The target is a YdhG-like domain-containing protein from Chloroflexota.

Target sequence: MAENNHQTFEAFLIHYPVSVQKLARNARTLIQAAMPASVEQFDPSANLIAYGLDRSYKGLVCGITLHKAYINIMFAQGASLPDPQGLLQGTGKLARHIRVERMADLEAPEIRSLLETALQRKTQ

Starting nanobody, numbered sequentially along the chain: DVQLVESGGGLVQPGGSLRLSCAASESISNILFLAWYRQGPGEQRELVAVISSDGSTDYADSVKGRFTISRDNAKNMVYLLMSNLRPEDTAVYYCNRGLGEPWGQGTQVTVSS

Backbone model:
Amino acid sequence: MAENNHQTFEAFLIHYPVSVQKLARNARTLIQAAMPASVEQFDPSANLIAYGLDRSYKGLVCGITLHKAYINIMFAQGASLPDPQGLLQGTGKLARHIRVERMADLEAPEIRSLLETALQRKTQ
Amino acid sequence: DVQLVESGGGLVQPGGSLRLSCAASESISNILFLAWYRQGPGEQRELVAVISSDGSTDYADSVKGRFTISRDNAKNMVYLLMSNLRPEDTAVYYCNRGLGEPWGQGTQVTVSS
């Protein structure tokens, strides 16, 4: 599964513009550094790479959604996360996201803090 | 892009049962999460049930024990079997990929005597 995920990740990305591919690769590196044991899953129909404790929705922590010119880092229960810098967007009851339009958007150290808190809440 | 179309709503008495259907325009075999949401009058849309690609299910506390989500990959269908319905289950029900994606028209369920 892990070995096939790298091959699947590259095949998933090739359908997106090069600029979006670069953003997604860097976001993946950030997520995997914060969540090295996470289960990575791909849903091409949703333009989604999902990261969780297992393959279930209950275990879902975060993900990357890919668009034509940007990505979002999605947090499945982002509405409950501390966000003192105001990075999270969204209006639903649970999910929030960070819009990533350029590499500089990935440099905010608060992204790592949000990822770590989201993981910790799922492992409680 | 997968289109998801809801059907099967209607008027039902309290304590009754109803099965909602969601028809997908393409294969659902590789869709990670398939979900039913609902929106009651004047309320925000809320997650009701999810079925994951591994077959696991999750339910809102308000419907646990009364509602059952299922999927039929061969028919590209998702179902919500609702039992012991209550007036507070009155809502428009939406089938979605569990990620707040674009919403369909939904199907109205009204629980009233």

All structures and binding effects described here are computed, and none has been measured.

## Candidate 1

L99Y is predicted to bind worse than the starting design. In the binder's CDR3, Leu99 rests against target Leu48, whereas Tyr99 reaches target Leu60, Met74, Ala76 and Ala95 and hydrogen-bonds to Tyr57. The broader contact brings no benefit, possibly because a hydroxyl is costly to bury in such nonpolar surroundings.

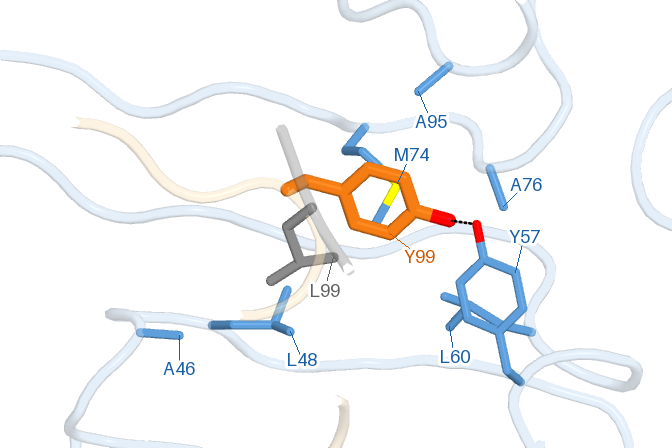
L99Y near target Leu48, Tyr57, Leu60 and Met74, with the old side chain gray, the new one orange and target residues blue. These views use one predicted model apiece and draw its polar contacts as dashes; the text follows the consensus of the predictions, so the two can differ.

## Candidate 2

With S52Y+E101L, the modelled interface deteriorates sharply. The binder's Ser52, in CDR2, normally lies against target Ser56 and hydrogen-bonds to the backbone of target Tyr57, while its Glu101, in CDR3, has no consistent partner. The variant cannot be placed reliably on the target. Crowding by Tyr52 is plausible, but the two substitutions are not separated.

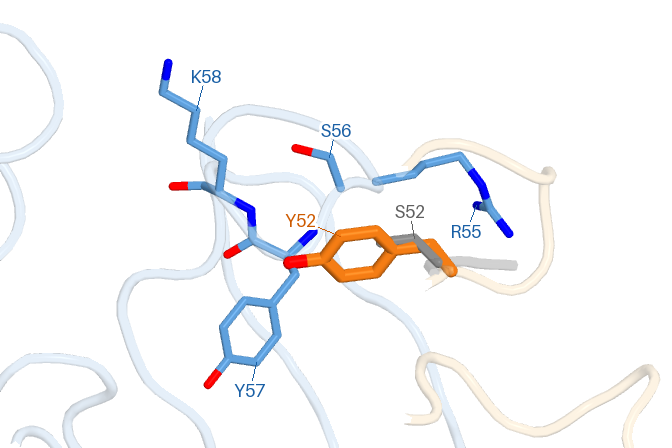
S52Y, overlaid on the earlier design's pose, beside target Arg55, Ser56, Tyr57 and Lys58.

## Candidate 3

I31S+S52M is computed to be unfavorable. In CDR1, Ser31 forms a hydrogen bond to target Ser45, which Ile31 only grazes. The binder's Met52 touches target Tyr57 but lacks the serine's bond to its backbone. Binder Tyr37 gains a hydrogen bond to that tyrosine, yet contacts with target Arg55, Lys58 and Lys93 are lost, suggesting that the binder sits differently.

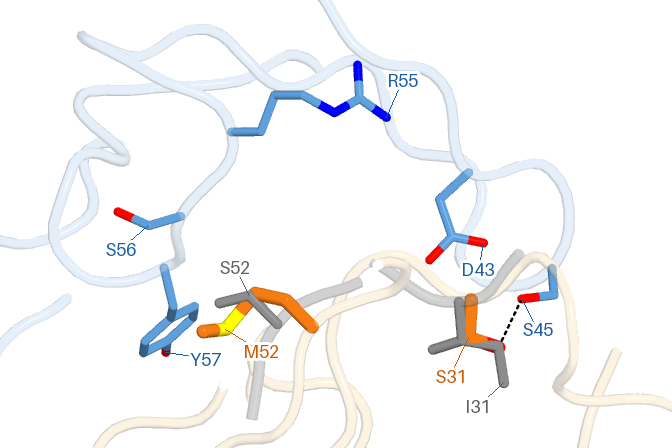
I31S+S52M, with target Asp43, Ser45, Ser56 and Tyr57.

## Candidate 4

L32Y+S52M is predicted to bind far worse. The binder's Leu32, in CDR1, normally covers the target strand from Gln41 to Asp43 and makes a backbone hydrogen bond to Asp43. With both this residue and binder Ser52 enlarged, the model finds no dependable binding arrangement, so the damage cannot be traced to particular contacts.

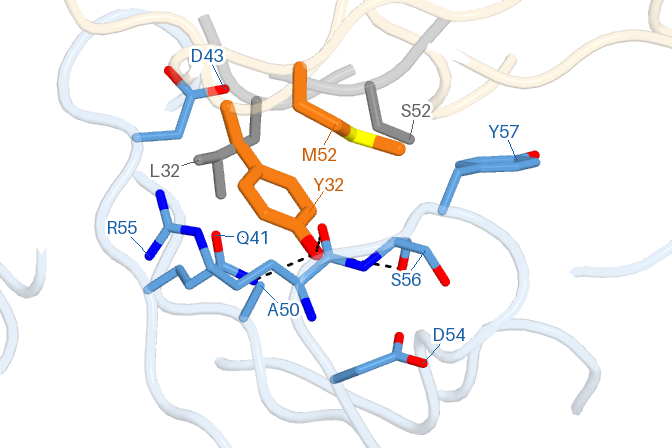
L32Y+S52M, with target Gln41, Asp43, Arg55, Ser56 and Tyr57.

## Candidate 5

The predicted effect of D54Y is negative. Like the original aspartate in CDR2, Tyr54 lies against target Arg55, and it adds a hydrogen bond there. However, binder Ser52 loses its bond to the target backbone, and contacts with target Leu60 and Lys93 lapse. The ring may displace the loop, and it also removes a negative charge beside the arginine.

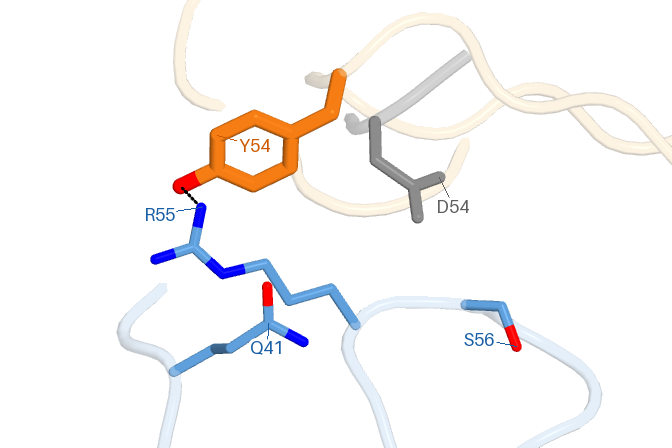
D54Y beside target Gln41, Arg55 and Ser56.

## Candidate 6

S56H is inferior by the score. The binder's Ser56, in CDR2, only brushes the target's Ser56, and histidine finds no lasting partner. Binder Asp54 trades its packing against target Arg55 for a salt bridge, but the Ser52 hydrogen bond and the contact of Phe33 with target Leu60 disappear. The effect appears to be indirect, through the shape of the loop.

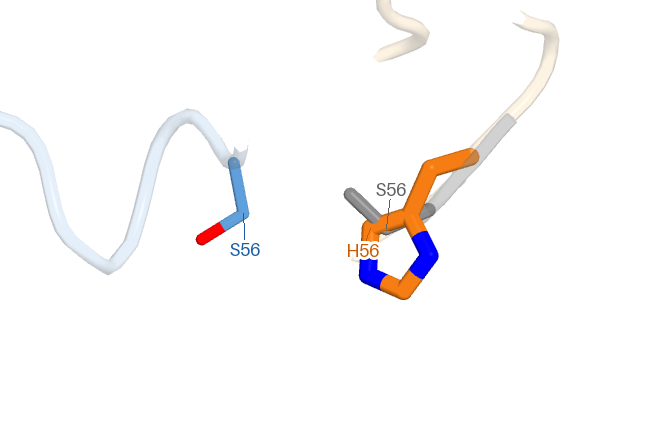
The binder's S56H substitution opposite target Ser56.

## Candidate 7

N30Q+F33Y is predicted to bind better and becomes the running best. In CDR1, Gln30 rests against target Pro44, whereas Asn30 only skims Phe42 and Asp43. The binder's Tyr33 keeps the aromatic contact with target Tyr57 and Leu60 but leaves Ser56, and framework Glu46 no longer lies against target Lys93. These modest shifts do not show which substitution is responsible.

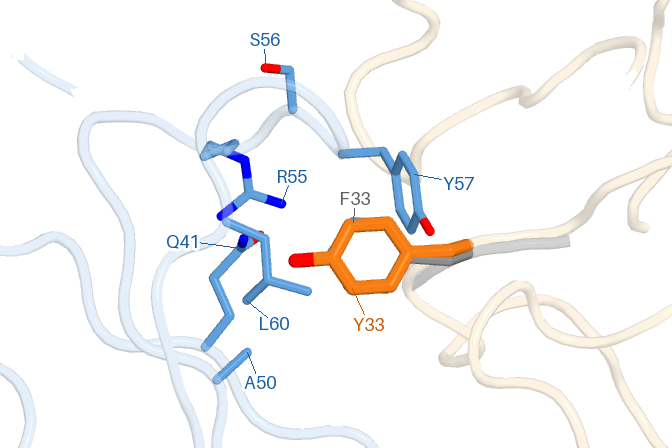
F33Y among target Gln41, Ala50, Ser56, Tyr57 and Leu60.

## Candidate 8

S52V is computed to be strongly unfavorable against the new running best. Valine still touches target Ser56 but has no hydroxyl to bond with the backbone of Tyr57. Binder Leu32 also loses target Phe42, and binder Asp54 loses Arg55. Even a small, branched nonpolar side chain seems to fit poorly against this polar stretch of backbone.

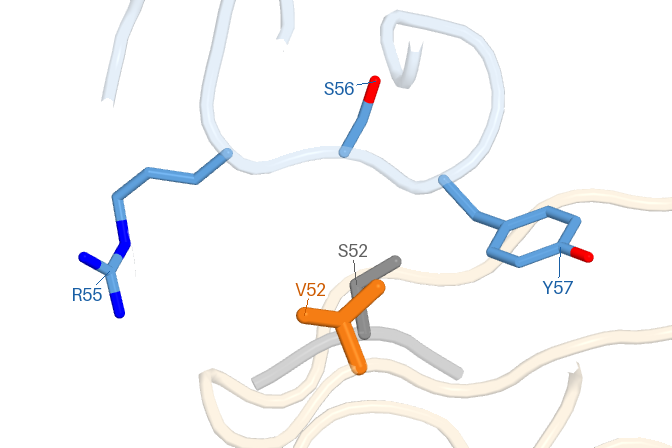
S52V beside target Arg55, Ser56 and Tyr57.

## Candidate 9

The modelled interface deteriorates markedly with I31E+S56I. The binder's Glu31 hydrogen-bonds to target Ser45 but brings a negative charge close to target Asp43, where isoleucine is neutral and makes little contact. Binder Ile56 has no stable partner, and Ser52 slips away from target Ser56. Charge repulsion and a disturbed CDR2 may both contribute.

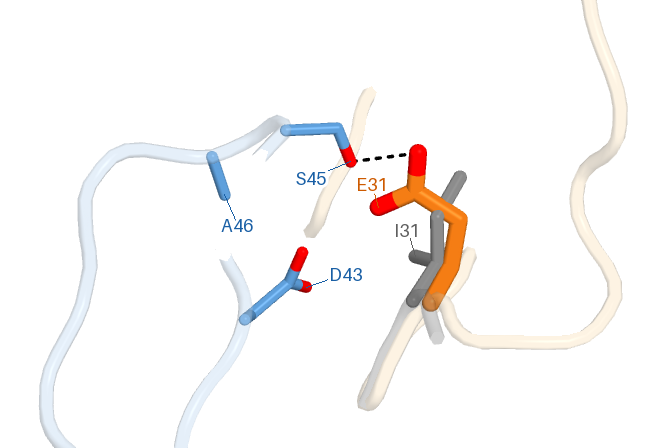
I31E near target Asp43, Ser45 and Ala46.

## Candidate 10

V50M is predicted to bind worse. Valine and methionine at this CDR2 position both lie against target Tyr57, and no other contact changes. The contacts therefore do not explain the result, although a longer, more flexible side chain may be harder to seat against the ring.

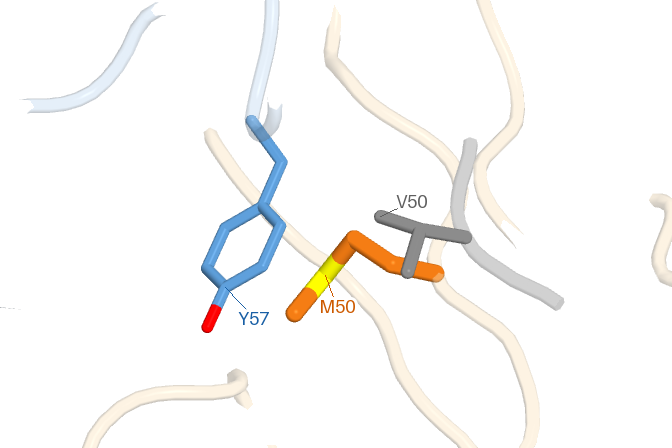
V50M against target Tyr57.

## Candidate 11

L32Y alone has a large negative predicted effect. The binder's Tyr32 keeps the backbone bond to target Asp43 and adds hydrogen bonds to Gln41 and the backbone of Arg55, while binder Arg97 settles against target Ser45. The tyrosine gives up leucine's contact with target Phe42, however. Leucine's close fit to the strand may matter more than additional polar bonds.

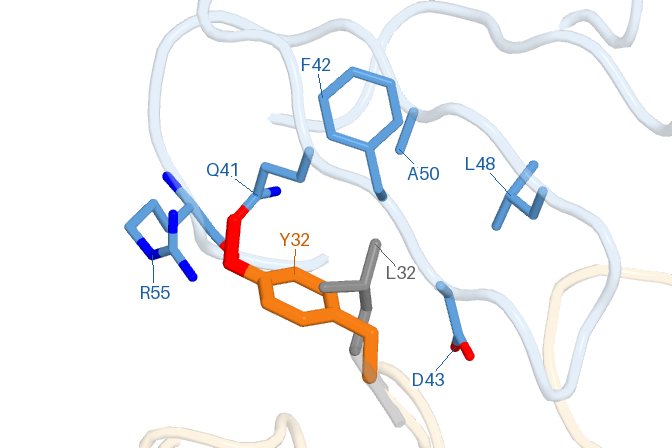
L32Y near target Gln41, Phe42, Asp43 and Arg55.

## Candidate 12

D54W+R97V is far inferior by the score. The binder's Trp54 remains against target Arg55, but neighboring Ser52 loses its hold on target Ser56 and Tyr57. In CDR3, Val97 touches target Ala46 in place of arginine's bond to the backbone of Ser45. New contacts from binder Asp1, Ile31 and Tyr33 do not compensate. The CDR2 losses resemble those of D54Y, though neither substitution is isolated here.

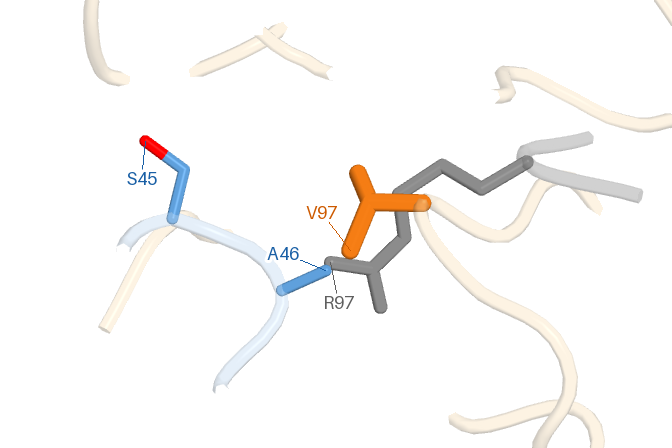
R97V beside target Ser45 and Ala46.

## Candidate 13

S56Y is computed to be highly unfavorable. Tyrosine replaces the binder serine's faint contact with target Ser56 with no persistent contact of its own. Meanwhile binder Ser52 disengages from target Ser56 and Tyr57, and binder Asp54 leaves Arg55. As with histidine, a larger residue here seems to unsettle the neighbors that hold CDR2 on the target.

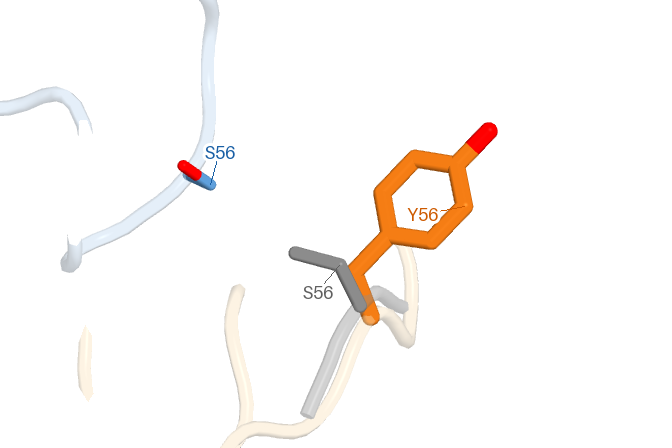
The binder's S56Y substitution opposite target Ser56.

## Candidate 14

S52D is predicted to bind much worse. Aspartate preserves both the contact with target Ser56 and the hydrogen bond to the Tyr57 backbone, and the only loss is between binder Asp54 and target Arg55. That bond is evidently not sufficient. A partly buried charge close to the binder's own Asp54 may be the cost, favoring a small, neutral residue at position 52.

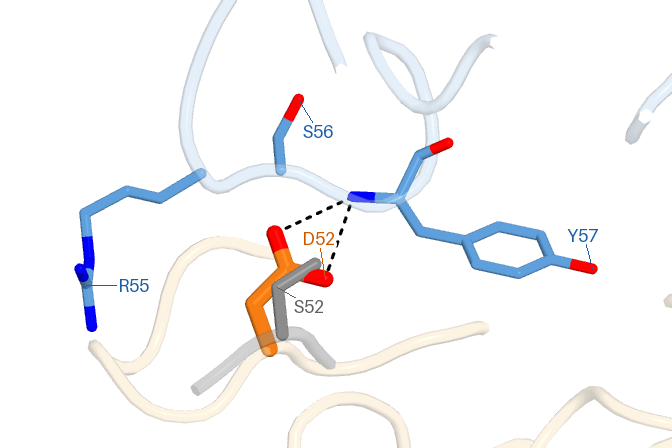
S52D beside target Arg55, Ser56 and Tyr57.

## Candidate 15

With D54L, the modelled interface deteriorates substantially. Leucine still meets target Arg55, but binder Ser52 again loses its backbone partner at target Tyr57, along with its contact with Ser56. That hydrogen bond disappears in the tyrosine, tryptophan and leucine variants alike, suggesting that Asp54 helps position the loop as well as complementing the arginine's charge.

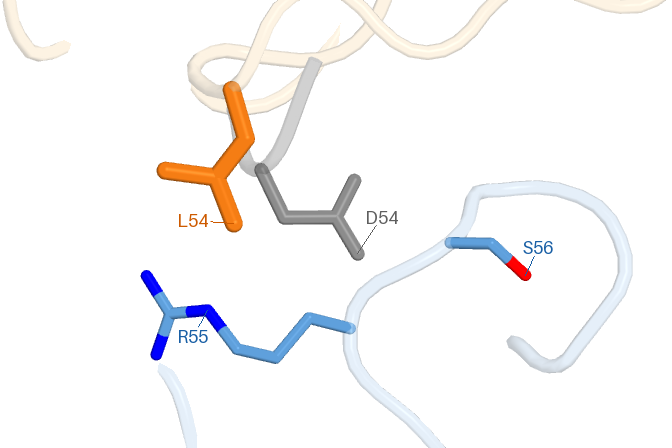
D54L near target Arg55 and Ser56.

## Candidate 16

G98L is computed to be favorable and is carried forward as the running best. In CDR3, glycine has only marginal contact with target Tyr57, whereas leucine lays a nonpolar side chain against it. Binder Tyr33 now also reaches target Leu48 and Ala50, and framework Gln44 hydrogen-bonds to the backbone of target Thr91. Filling the space beside the tyrosine probably helps the surrounding interface close up.

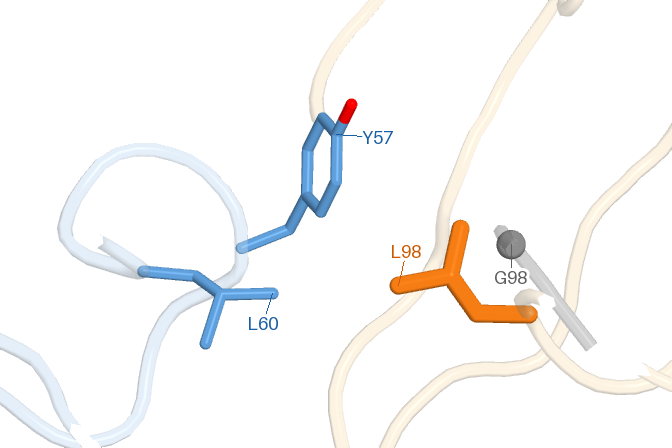
G98L beside target Tyr57 and Leu60.

## Candidate 17

L99F is superior by the score and becomes the running best. The binder's Leu99 by now touches only target Met74, while Phe99 also reaches Leu48, Leu60, Ala76 and Ala95. Binder Tyr33 gains a hydrogen bond to target Gln41, and framework Arg45 forms a backbone-to-backbone bond with target Lys93, whose salt bridge to binder Glu46 is lost.

Phenylalanine occupies much the same hydrophobic pocket as tyrosine in candidate 1, without a hydroxyl to bury. This may explain the opposite outcomes, although the two are tested in different backgrounds.

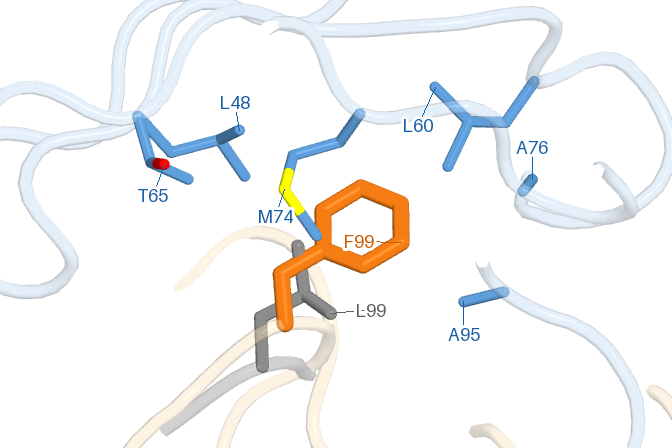
L99F among target Leu48, Leu60, Met74, Ala76 and Ala95.

## Candidate 18

Q30G leaves predicted binding essentially unchanged, and the running best keeps glutamine. At this stage the binder's Gln30 only skims target Asp43, and glycine does the same. The side chain at this CDR1 position appears to contribute little in the current design.

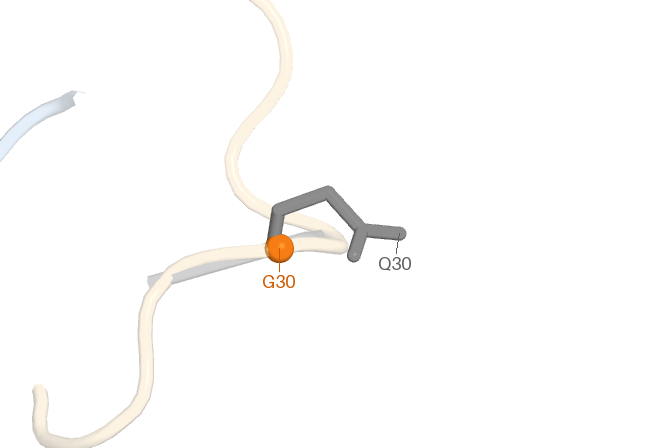
Q30G, with no target residue near enough to be drawn.

## Candidate 19

R97D is computed to be about neutral and is not carried forward. The binder's Asp97 retains the contact with target Ala46 but lacks arginine's hydrogen bond to the Ser45 backbone. Binder Phe99 gains target Thr65, while Leu32 loses target Phe42 and Asp58 loses its bond to the backbone of target Lys58. Tolerance of a charge reversal suggests that arginine is not essential here.

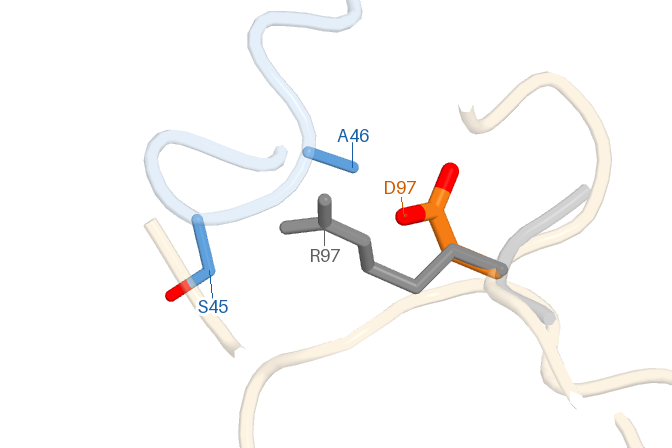
R97D beside target Ser45 and Ala46.

## The final design

The best design overall is candidate 17, which carries N30Q+F33Y+G98L+L99F. It is predicted to bind far better than the starting nanobody, and its interface is modelled with confidence.

Final sequence: DVQLVESGGGLVQPGGSLRLSCAASESISQILYLAWYRQGPGEQRELVAVISSDGSTDYADSVKGRFTISRDNAKNMVYLLMSNLRPEDTAVYYCNRLFGEPWGQGTQVTVSS

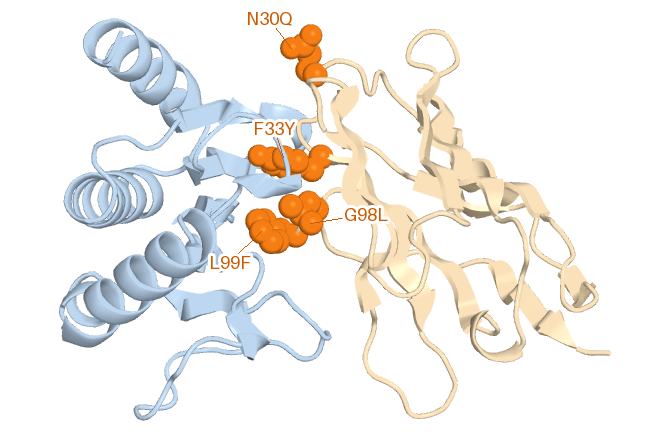
The final complex, with the target pale blue, the binder pale orange and the side chains that differ from the start as orange spheres.

## What the target wants from a binder

The predictions favor nonpolar coverage of target Tyr57 and the neighboring pocket formed by Leu48, Leu60, Met74, Ala76 and Ala95. The binder's Tyr33, Leu47, Val50 and Leu98 surround the tyrosine, and Phe99 fills the pocket. The clearest single gains come from an aliphatic side chain at position 98 and an aromatic ring without a hydroxyl at 99.

Around this center, the predictions favor keeping binder Leu32 on the target strand from Gln41 to Asp43, and a compact CDR2, with a small neutral hydroxyl at 52, aspartate at 54 beside target Arg55, and serine at 56. Binder Asp58 meets target Lys58, and framework residues 44 to 46 engage the target loop from Thr91 to Lys93. Binder positions 30 and 97 appear more permissive.

The changes to avoid are larger side chains at binder positions 50, 52, 54 and 56, a negative charge at 52, tyrosine at 32 and probably at 99, and possibly an acidic residue facing target Asp43. Extra hydrogen bonds repeatedly fail to improve predicted binding when they come at the expense of the existing fit.